The target is a lasso peptide biosynthesis PqqD family chaperone from Paenibacillus.

Target sequence: MAANTAITSTDKIIQAQGGLVTDMDGEKVMMSITNGKYYSLGEVGSRIWELAASPVSMEDIVSALLQEYEVDPAACRTEVAMFLEQLRREGLIHVAPAERL

Starting antibody Fv, numbered sequentially along each chain: VH: QVQLVQSGAEVKKTGSSVKVSCKASGYTLIYFNVHWVRQAPGQALEWMGHFRSYSSEAKYNDKFKGRVTLTVDRSMSTAYMELSSLRSEDTAMYYCKTEELTTDYWGQGTMVTVSS VL: DIVMTQSPDSLAVSLGERATINCKSSQSLFSSKNNINGLTWYQQKPGQPPKLLIYWGSNRASGVPDRFSGSGSGTDFTLTISSLQAEDVAVYYCQNLYSSPRTFGQGTKVEIK

Structure prediction before any mutation:
Amino acid sequence: MAANTAITSTDKIIQAQGGLVTDMDGEKVMMSITNGKYYSLGEVGSRIWELAASPVSMEDIVSALLQEYEVDPAACRTEVAMFLEQLRREGLIHVAPAERL
Amino acid sequence: QVQLVQSGAEVKKTGSSVKVSCKASGYTLIYFNVHWVRQAPGQALEWMGHFRSYSSEAKYNDKFKGRVTLTVDRSMSTAYMELSSLRSEDTAMYYCKTEELTTDYWGQGTMVTVSS
Amino acid sequence: DIVMTQSPDSLAVSLGERATINCKSSQSLFSSKNNINGLTWYQQKPGQPPKLLIYWGSNRASGVPDRFSGSGSGTDFTLTISSLQAEDVAVYYCQNLYSSPRTFGQGTKVEIK
């Protein structure tokens, strides 16, 4: 039985392929040439995407957001995890255990 | 799946204020903008403004000339739209909405009726 | 403010036939910087909130049937329903996402002939 494991705080995340992020009247939008789709990221989503340009842990993404923005830490961890899982489902990021790096 | 549940219908007098709530479930409002759109009976949709949850900044349609205040309570996962100095032409269905990657989510609407 | 003008205001189409709705903006919605059109299409049925159909000019939203397509650029945009179904009876709106205020068109009512 293959388990679909949740992303852990120490897993390493990286952009799977380059996406073009743009700002249209304050709306952050990413175009994925590979998927042939546009994605609404928002400002936080865009920031998470930027952080994943190099290998980064979910823990470090959360830490960066908490330093940059006034948000509840528990909510931030939950929302980052949910957003990263959505990106993984779309094939926009790779997730690997820290040990494999 | 995101659900947006709005507060119930309101009947208000001209000159008063109304505050409509929009509670998110299954997802918080931290990472996406919350938009407010209204629709007078039998008329087109009208964009009122949005609140950028991340920066905690609002942008408004100047048509409302500072009568609209948009806020978010992150601990309650709830967005609010307050419209002051109500006029009869403010009678409308008020919607909150947000988006996620390839779709958007709308609240069920809150009817606000303004009478003298 | 960018004025969004839809045509026709209403149309009646036989089941299985093509419905075409036009949207014209008073200013270009094309961003050459971003290579994208700031235009969205919505469907609204009576008593319901709007439903996203097409975003950024031509991208079909998740769960939207293939019979819906968006085309056009700049100031002239088209929503096409290639084979009208009974459940497609609704009012359709275009919306400017290029700049604030994010104005909507006046709507186009689609009915079964």

Every structure here is computed, and every statement about binding comes from a prediction rather than a measurement.

What happens when VH R52G, VL N59R and VL Y98F are combined? The variant is predicted to bind more weakly than the starting design, which remains the template. Originally, VH R52 lies against target G26, VL N59 meets target Y38, and VL Y98 grazes target M24 and D25. The variant cannot be placed reliably on the target, so its contacts offer no explanation.

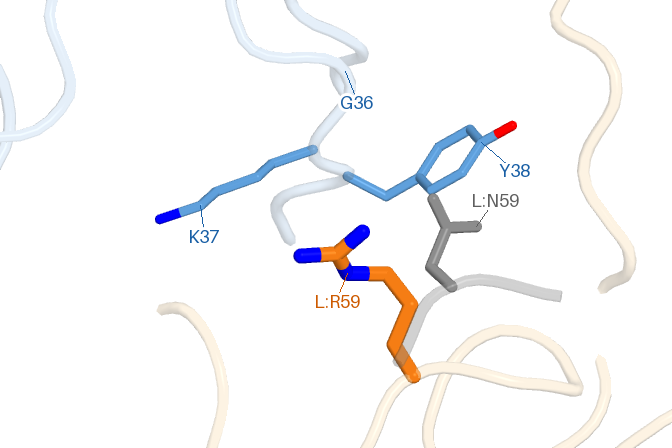
VL N59R near target G36, K37 and Y38, with the old side chain gray, the new one orange and the target's residues blue. Only one of the repeated predictions is pictured each time, with dashes for its possible hydrogen bonds; a bond that most other predictions lack is treated as absent in the text.

How does VH Y31G fare together with VH Y54R? Predicted affinity is about the same, and the template stays. Glycine gives up the tyrosine's packing against target V44 and E79. The arginine keeps contact with target E43 and Y69 and adds a backbone hydrogen bond to E43, but approaches the like-charged target R47. Gains and losses may cancel.

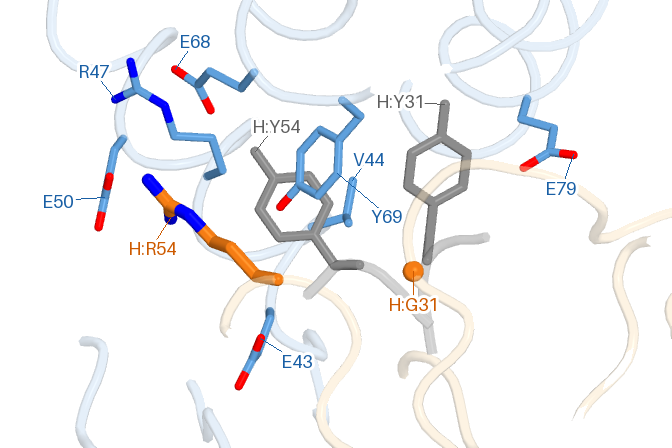
VH Y31G and Y54R with target E43, V44, R47, Y69 and E79.

What about VH Y31W, S53A and Y54A? This variant is predicted to bind far more tightly and becomes the template. Tryptophan retains the contacts with target V44 and E79, hydrogen-bonds to E79, and reaches I48, V80 and F83. VH A54 still meets target E43 and Y69, while VH position 53 has no lasting contact before or after. Filling a hydrophobic pocket between the target's helices is a plausible cause, though the replacements are not separated here.

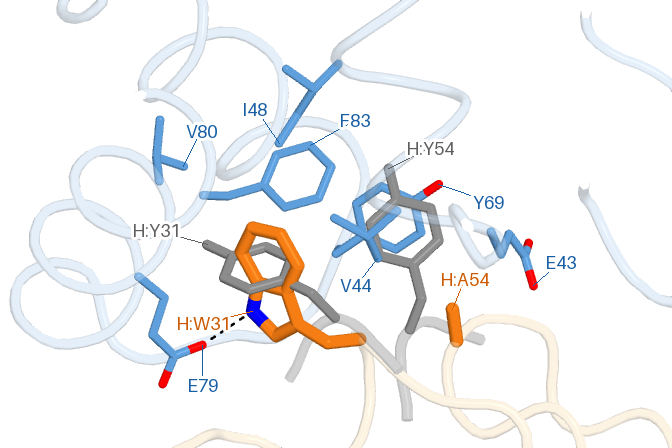
VH Y31W and Y54A with target E43, V44, I48, Y69, E79, V80 and F83.

What does pairing VH G26M with VL N59R do? It is predicted to destabilize the complex and is dropped. Methionine reaches target M82, where glycine only skimmed E79. The arginine stays against target Y38, but the backbone hydrogen bond shifts from Y38 to G36. Elsewhere, VH N33 loses its bond to the backbone of target G26, and VL S31 leaves target M24. Either replacement could be responsible.

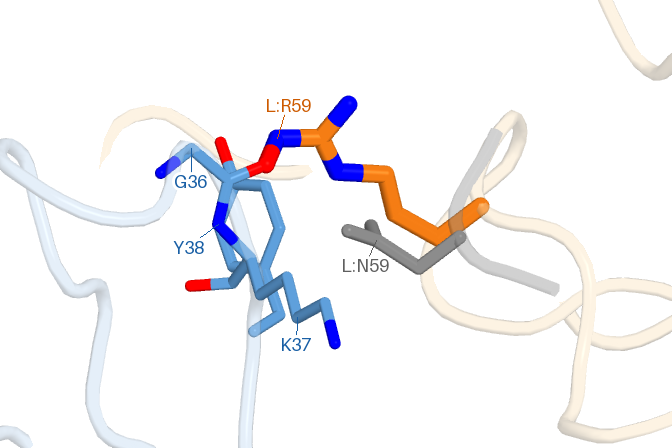
VL N59R beside target G36, K37 and Y38.

How does the complex respond to VL L97R in CDR-L3? Predicted affinity is lower, so leucine stays. The leucine only brushes target M24 and D25, whereas arginine forms a salt bridge with target E27. However, VH N33 and H35 both lose their hydrogen bonds to E27. The new charge pair seems to displace existing partners without making up for them.

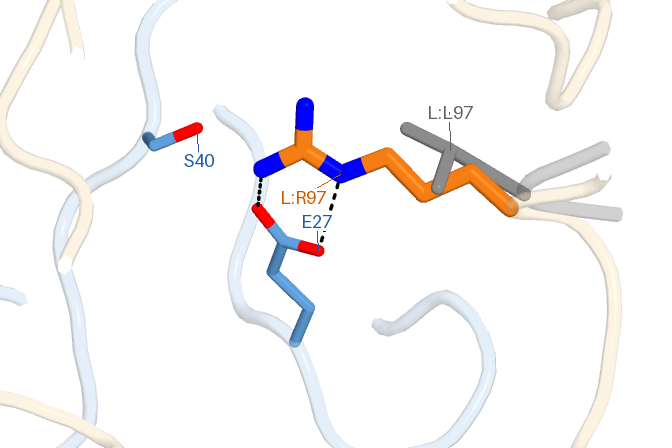
VL L97R with target E27 and S40.

What is the effect of VH E99T in CDR-H3? The replacement is predicted to be helpful and joins the template. The glutamate sat close to target E27, putting negative charges side by side. Threonine is small and neutral and rests against target S40, so relief of that repulsion is the likely benefit.

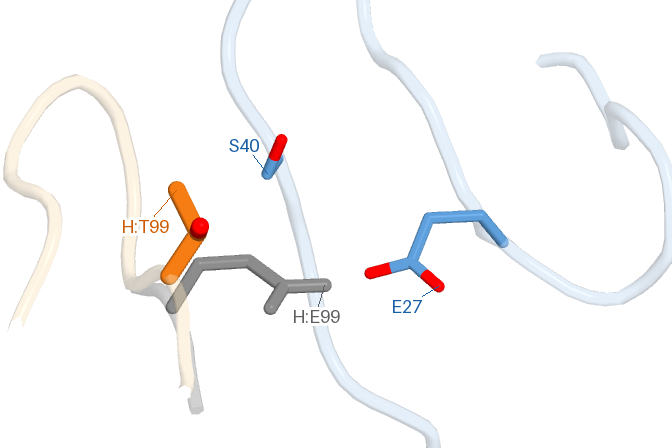
VH E99T with target E27 and S40.

Where do VH N33V, VH S55L and VL N34S lead? Together they are predicted to be harmful, and none is kept. Each removes hydrogen bonds: VH N33 to target E27, VH S55 to target E43, and VL N34 to target T22 and the D23 backbone. Valine makes no lasting contact, while the new leucine and serine merely lean on target E43 and T22, respectively. These polar sites probably need well-placed hydrogen-bonding partners.

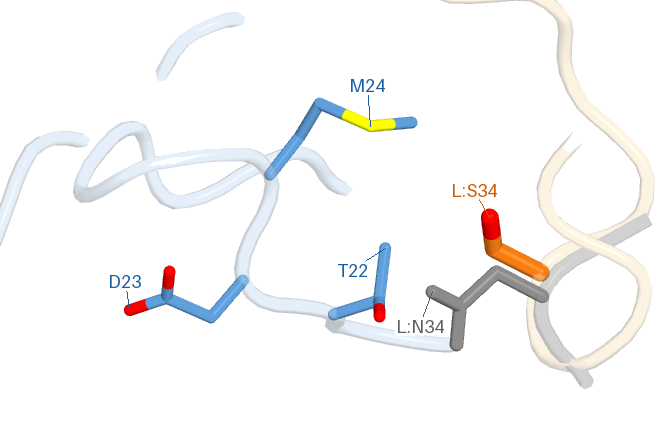
VL N34S with target T22, D23 and M24.

What does VH A54R do on its own? The variant is predicted to bind more weakly, and alanine stays. Arginine retains the contacts with target E43 and Y69 but again comes close to target R47. Although VH L101 gains target F83 and L87, VH W31 loses I48 and V80, and VH I30 loses V44. Repulsion and bulk may pull the tryptophan partly out of its pocket.

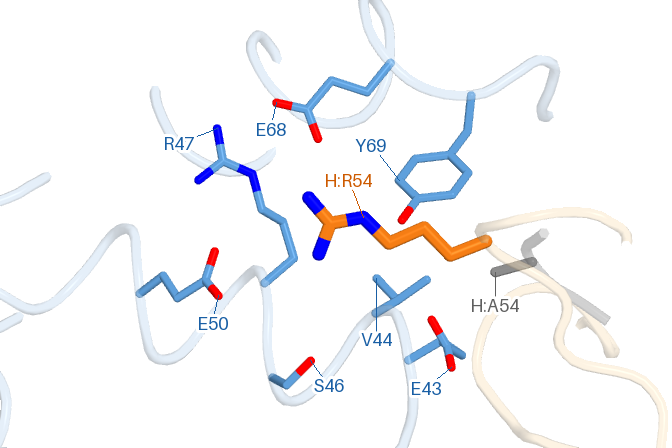
VH A54R with target E43, V44, R47 and Y69.

How do VH H35K, R52H and A54I work in combination? Predicted affinity is far lower, leaving the template unchanged. Lysine turns a faint contact with target E27 into a salt bridge, the new histidine largely withdraws from target G26, and isoleucine trades target E43 for V44. VH W31 also loses its hydrogen bond to target E79. The blame cannot be assigned, but an added salt bridge to E27 again fails to ensure a gain.

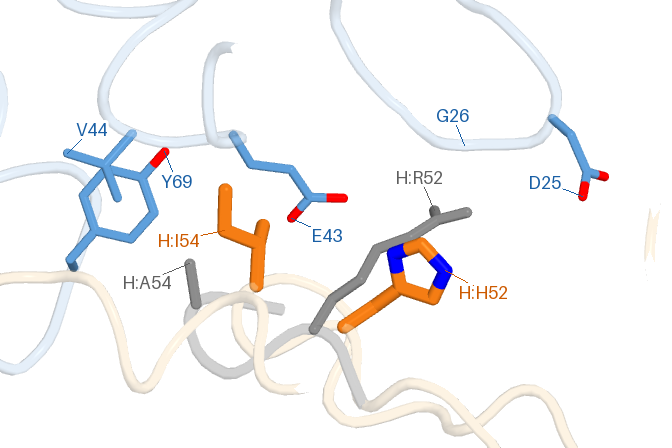
VH R52H and A54I with target D25, G26, E43, V44 and Y69.

What follows from VH I30F with VH L101Y? The pair is predicted to destabilize the complex greatly and is discarded. Phenylalanine meets target V44 and V71, as isoleucine did. Tyrosine keeps the backbone pairing with target S40 and hydrogen-bonds to Q86, but gives up Y39. Meanwhile, VH W31 loses target F83, and VL N59 loses its bond to the target Y38 backbone. One or both rings may be too bulky for the surrounding fit.

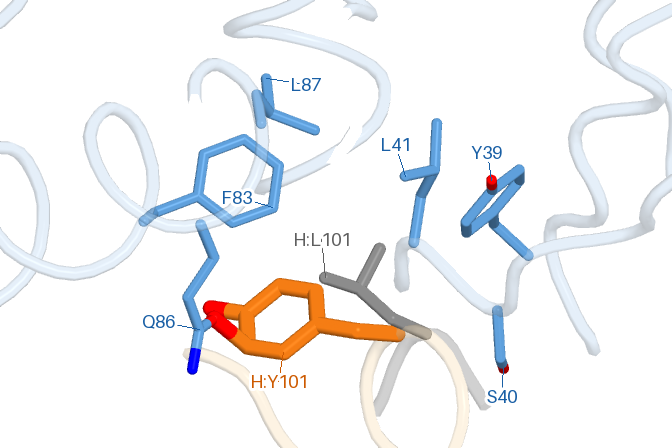
VH L101Y with target Y39, S40, F83 and Q86.

And VL N59E, in CDR-L2? This variant is predicted to bind far more weakly, so asparagine remains. The asparagine touches target K37 and Y38 and hydrogen-bonds to the Y38 backbone. Glutamate keeps only the K37 contact, with no salt bridge, and VL S31 and Y98 slip off target M24. The earlier arginine also lacked the bond to Y38, suggesting that a short, neutral amide suits this strand edge.

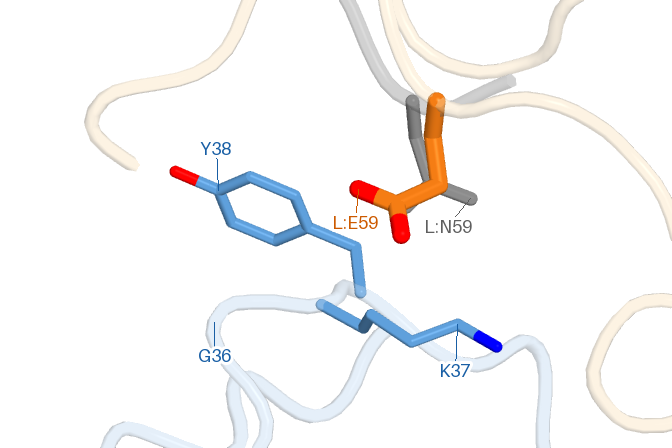
VL N59E beside target G36, K37 and Y38.

What comes of VH E57K plus VH E100L? The variant is predicted to bind more tightly and becomes the template. VH position 57 has no lasting target contact with either residue. The glutamate at VH 100 hardly reached target S40 and F83, whereas leucine nestles against L41 and F83, and VH Y27 and L101 now meet F83 too. Better hydrophobic packing is a likely cause, although the lysine could contribute through overall charge.

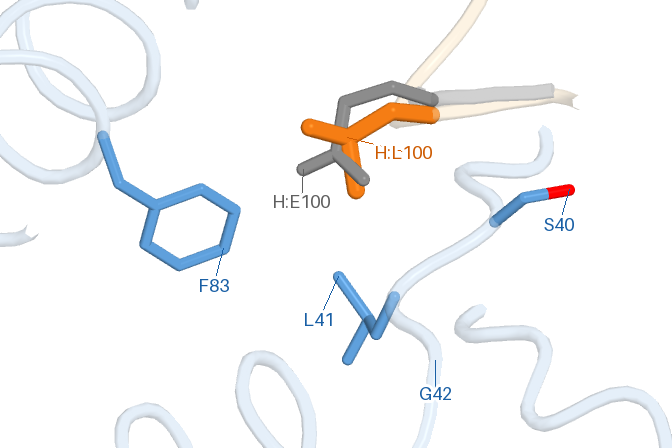
VH E100L with target S40, L41, G42 and F83.

How does VL I36W compare with the template? It is predicted to be harmless but no better, and is not adopted. Isoleucine covers target M24 and Y38, and tryptophan extends this to T22 and V29. VL S31 and N34 lose M24, however, so the ring may simply redistribute the packing.

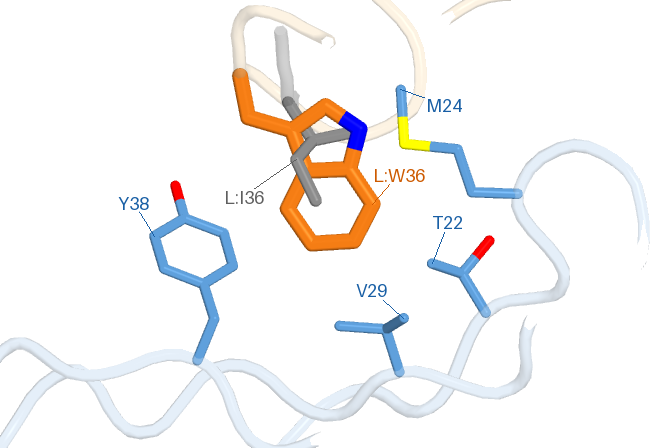
VL I36W with target T22, M24, V29 and Y38.

What does VL G38A change? Predicted affinity holds about level, and glycine stays. Both residues only graze target M24. VL Y98 regains contact with M24, with no evident benefit.

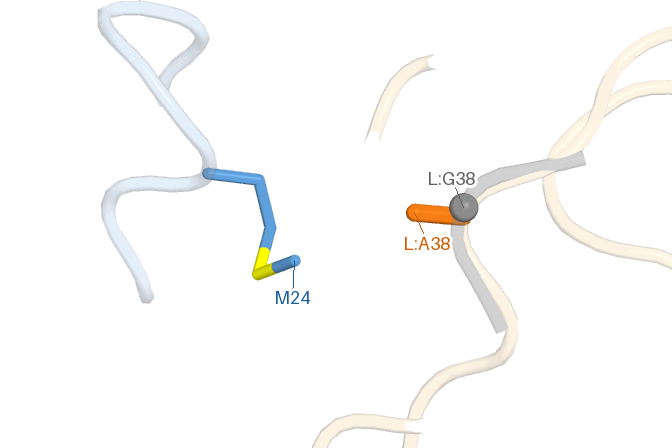
VL G38A near target M24.

And VH G26A, in CDR-H1? It scores neither clearly above nor below the template in the prediction and is left out. Like glycine, alanine only skims target E79 and M82, so the extra methyl group seems to have little to do.

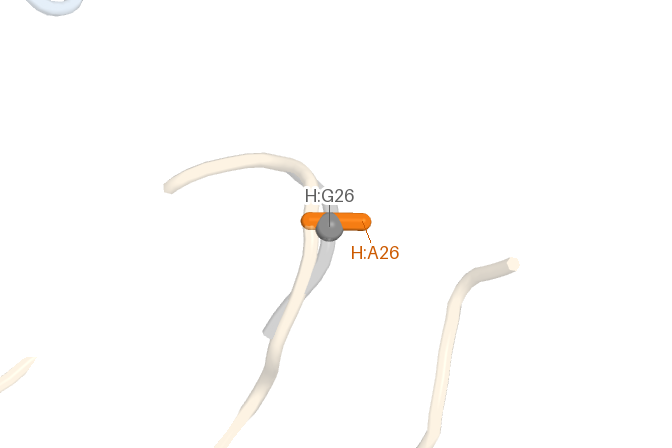
VH G26A, with no target residue close enough to be drawn.

What is the result of VH W31I? Predicted affinity is far lower, and tryptophan stays. Isoleucine still meets target V44, E79 and F83 but falls short of I48 and V80. VH Y27 loses its hold on target F83 and Q86, despite new contacts from VH I30 to target A75 and C76. Tyrosine and glycine at VH 31 also missed I48 and V80, suggesting that tryptophan's reach into the pocket is its advantage.

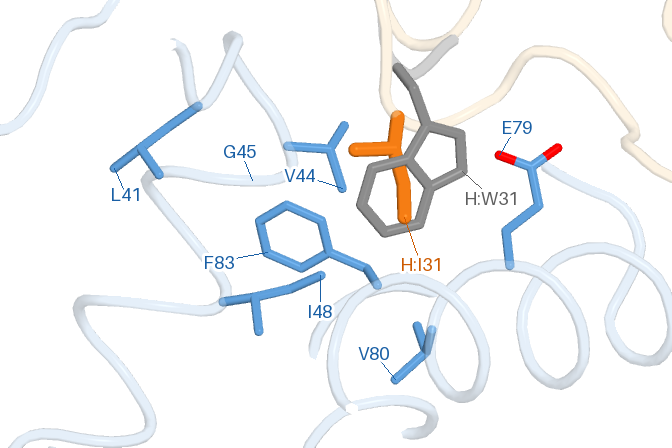
VH W31I with target V44, I48, E79, V80 and F83.

The best design carries VH Y31W, S53A, Y54A, E57K, E99T and E100L, with VL unchanged. It has a confidently modelled interface and is predicted to bind far more tightly than the starting design.

Final sequence: VH: QVQLVQSGAEVKKTGSSVKVSCKASGYTLIWFNVHWVRQAPGQALEWMGHFRAASSKAKYNDKFKGRVTLTVDRSMSTAYMELSSLRSEDTAMYYCKTTLLTTDYWGQGTMVTVSS VL: DIVMTQSPDSLAVSLGERATINCKSSQSLFSSKNNINGLTWYQQKPGQPPKLLIYWGSNRASGVPDRFSGSGSGTDFTLTISSLQAEDVAVYYCQNLYSSPRTFGQGTKVEIK

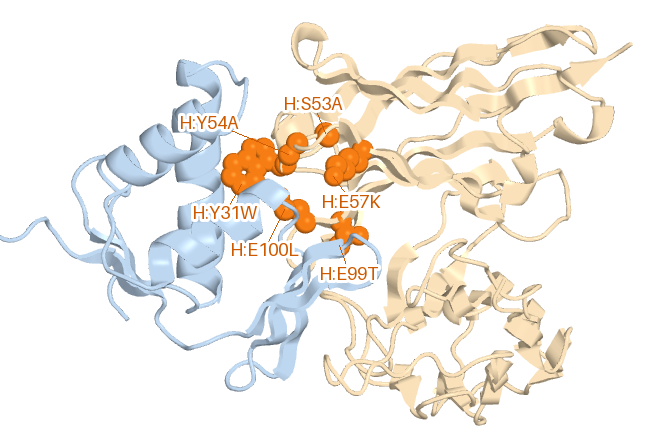
The whole final complex, with the target pale blue, the binder pale orange and the side chains that differ from the start as orange spheres.

For this target, the predictions favor tryptophan at VH 31, in the pocket formed by target V44, I48, V80 and F83. Around it they favor aliphatic side chains: isoleucine at VH 30, a small alanine at VH 54, and leucines at VH 100 and 101 near target F83. Near target E27 they favor a neutral threonine at VH 99.

The best design also keeps its polar anchors: VH N33 and H35 at target E27, VH S55 at E43, VL N34 at T22, and VL R102 at D25 and E27. VL I36, Y55, W56 and N59 meet target Y38, and asparagine is the preferred residue at VL 59.

The predictions argue against an acidic side chain beside target E27, new positive charges that displace its existing partners, arginine next to target R47, a charge at VL 59, and aromatic rings at VH 30 and 101 together. An added contact is not enough if it unsettles the tryptophan or the hydrogen bonds already in place.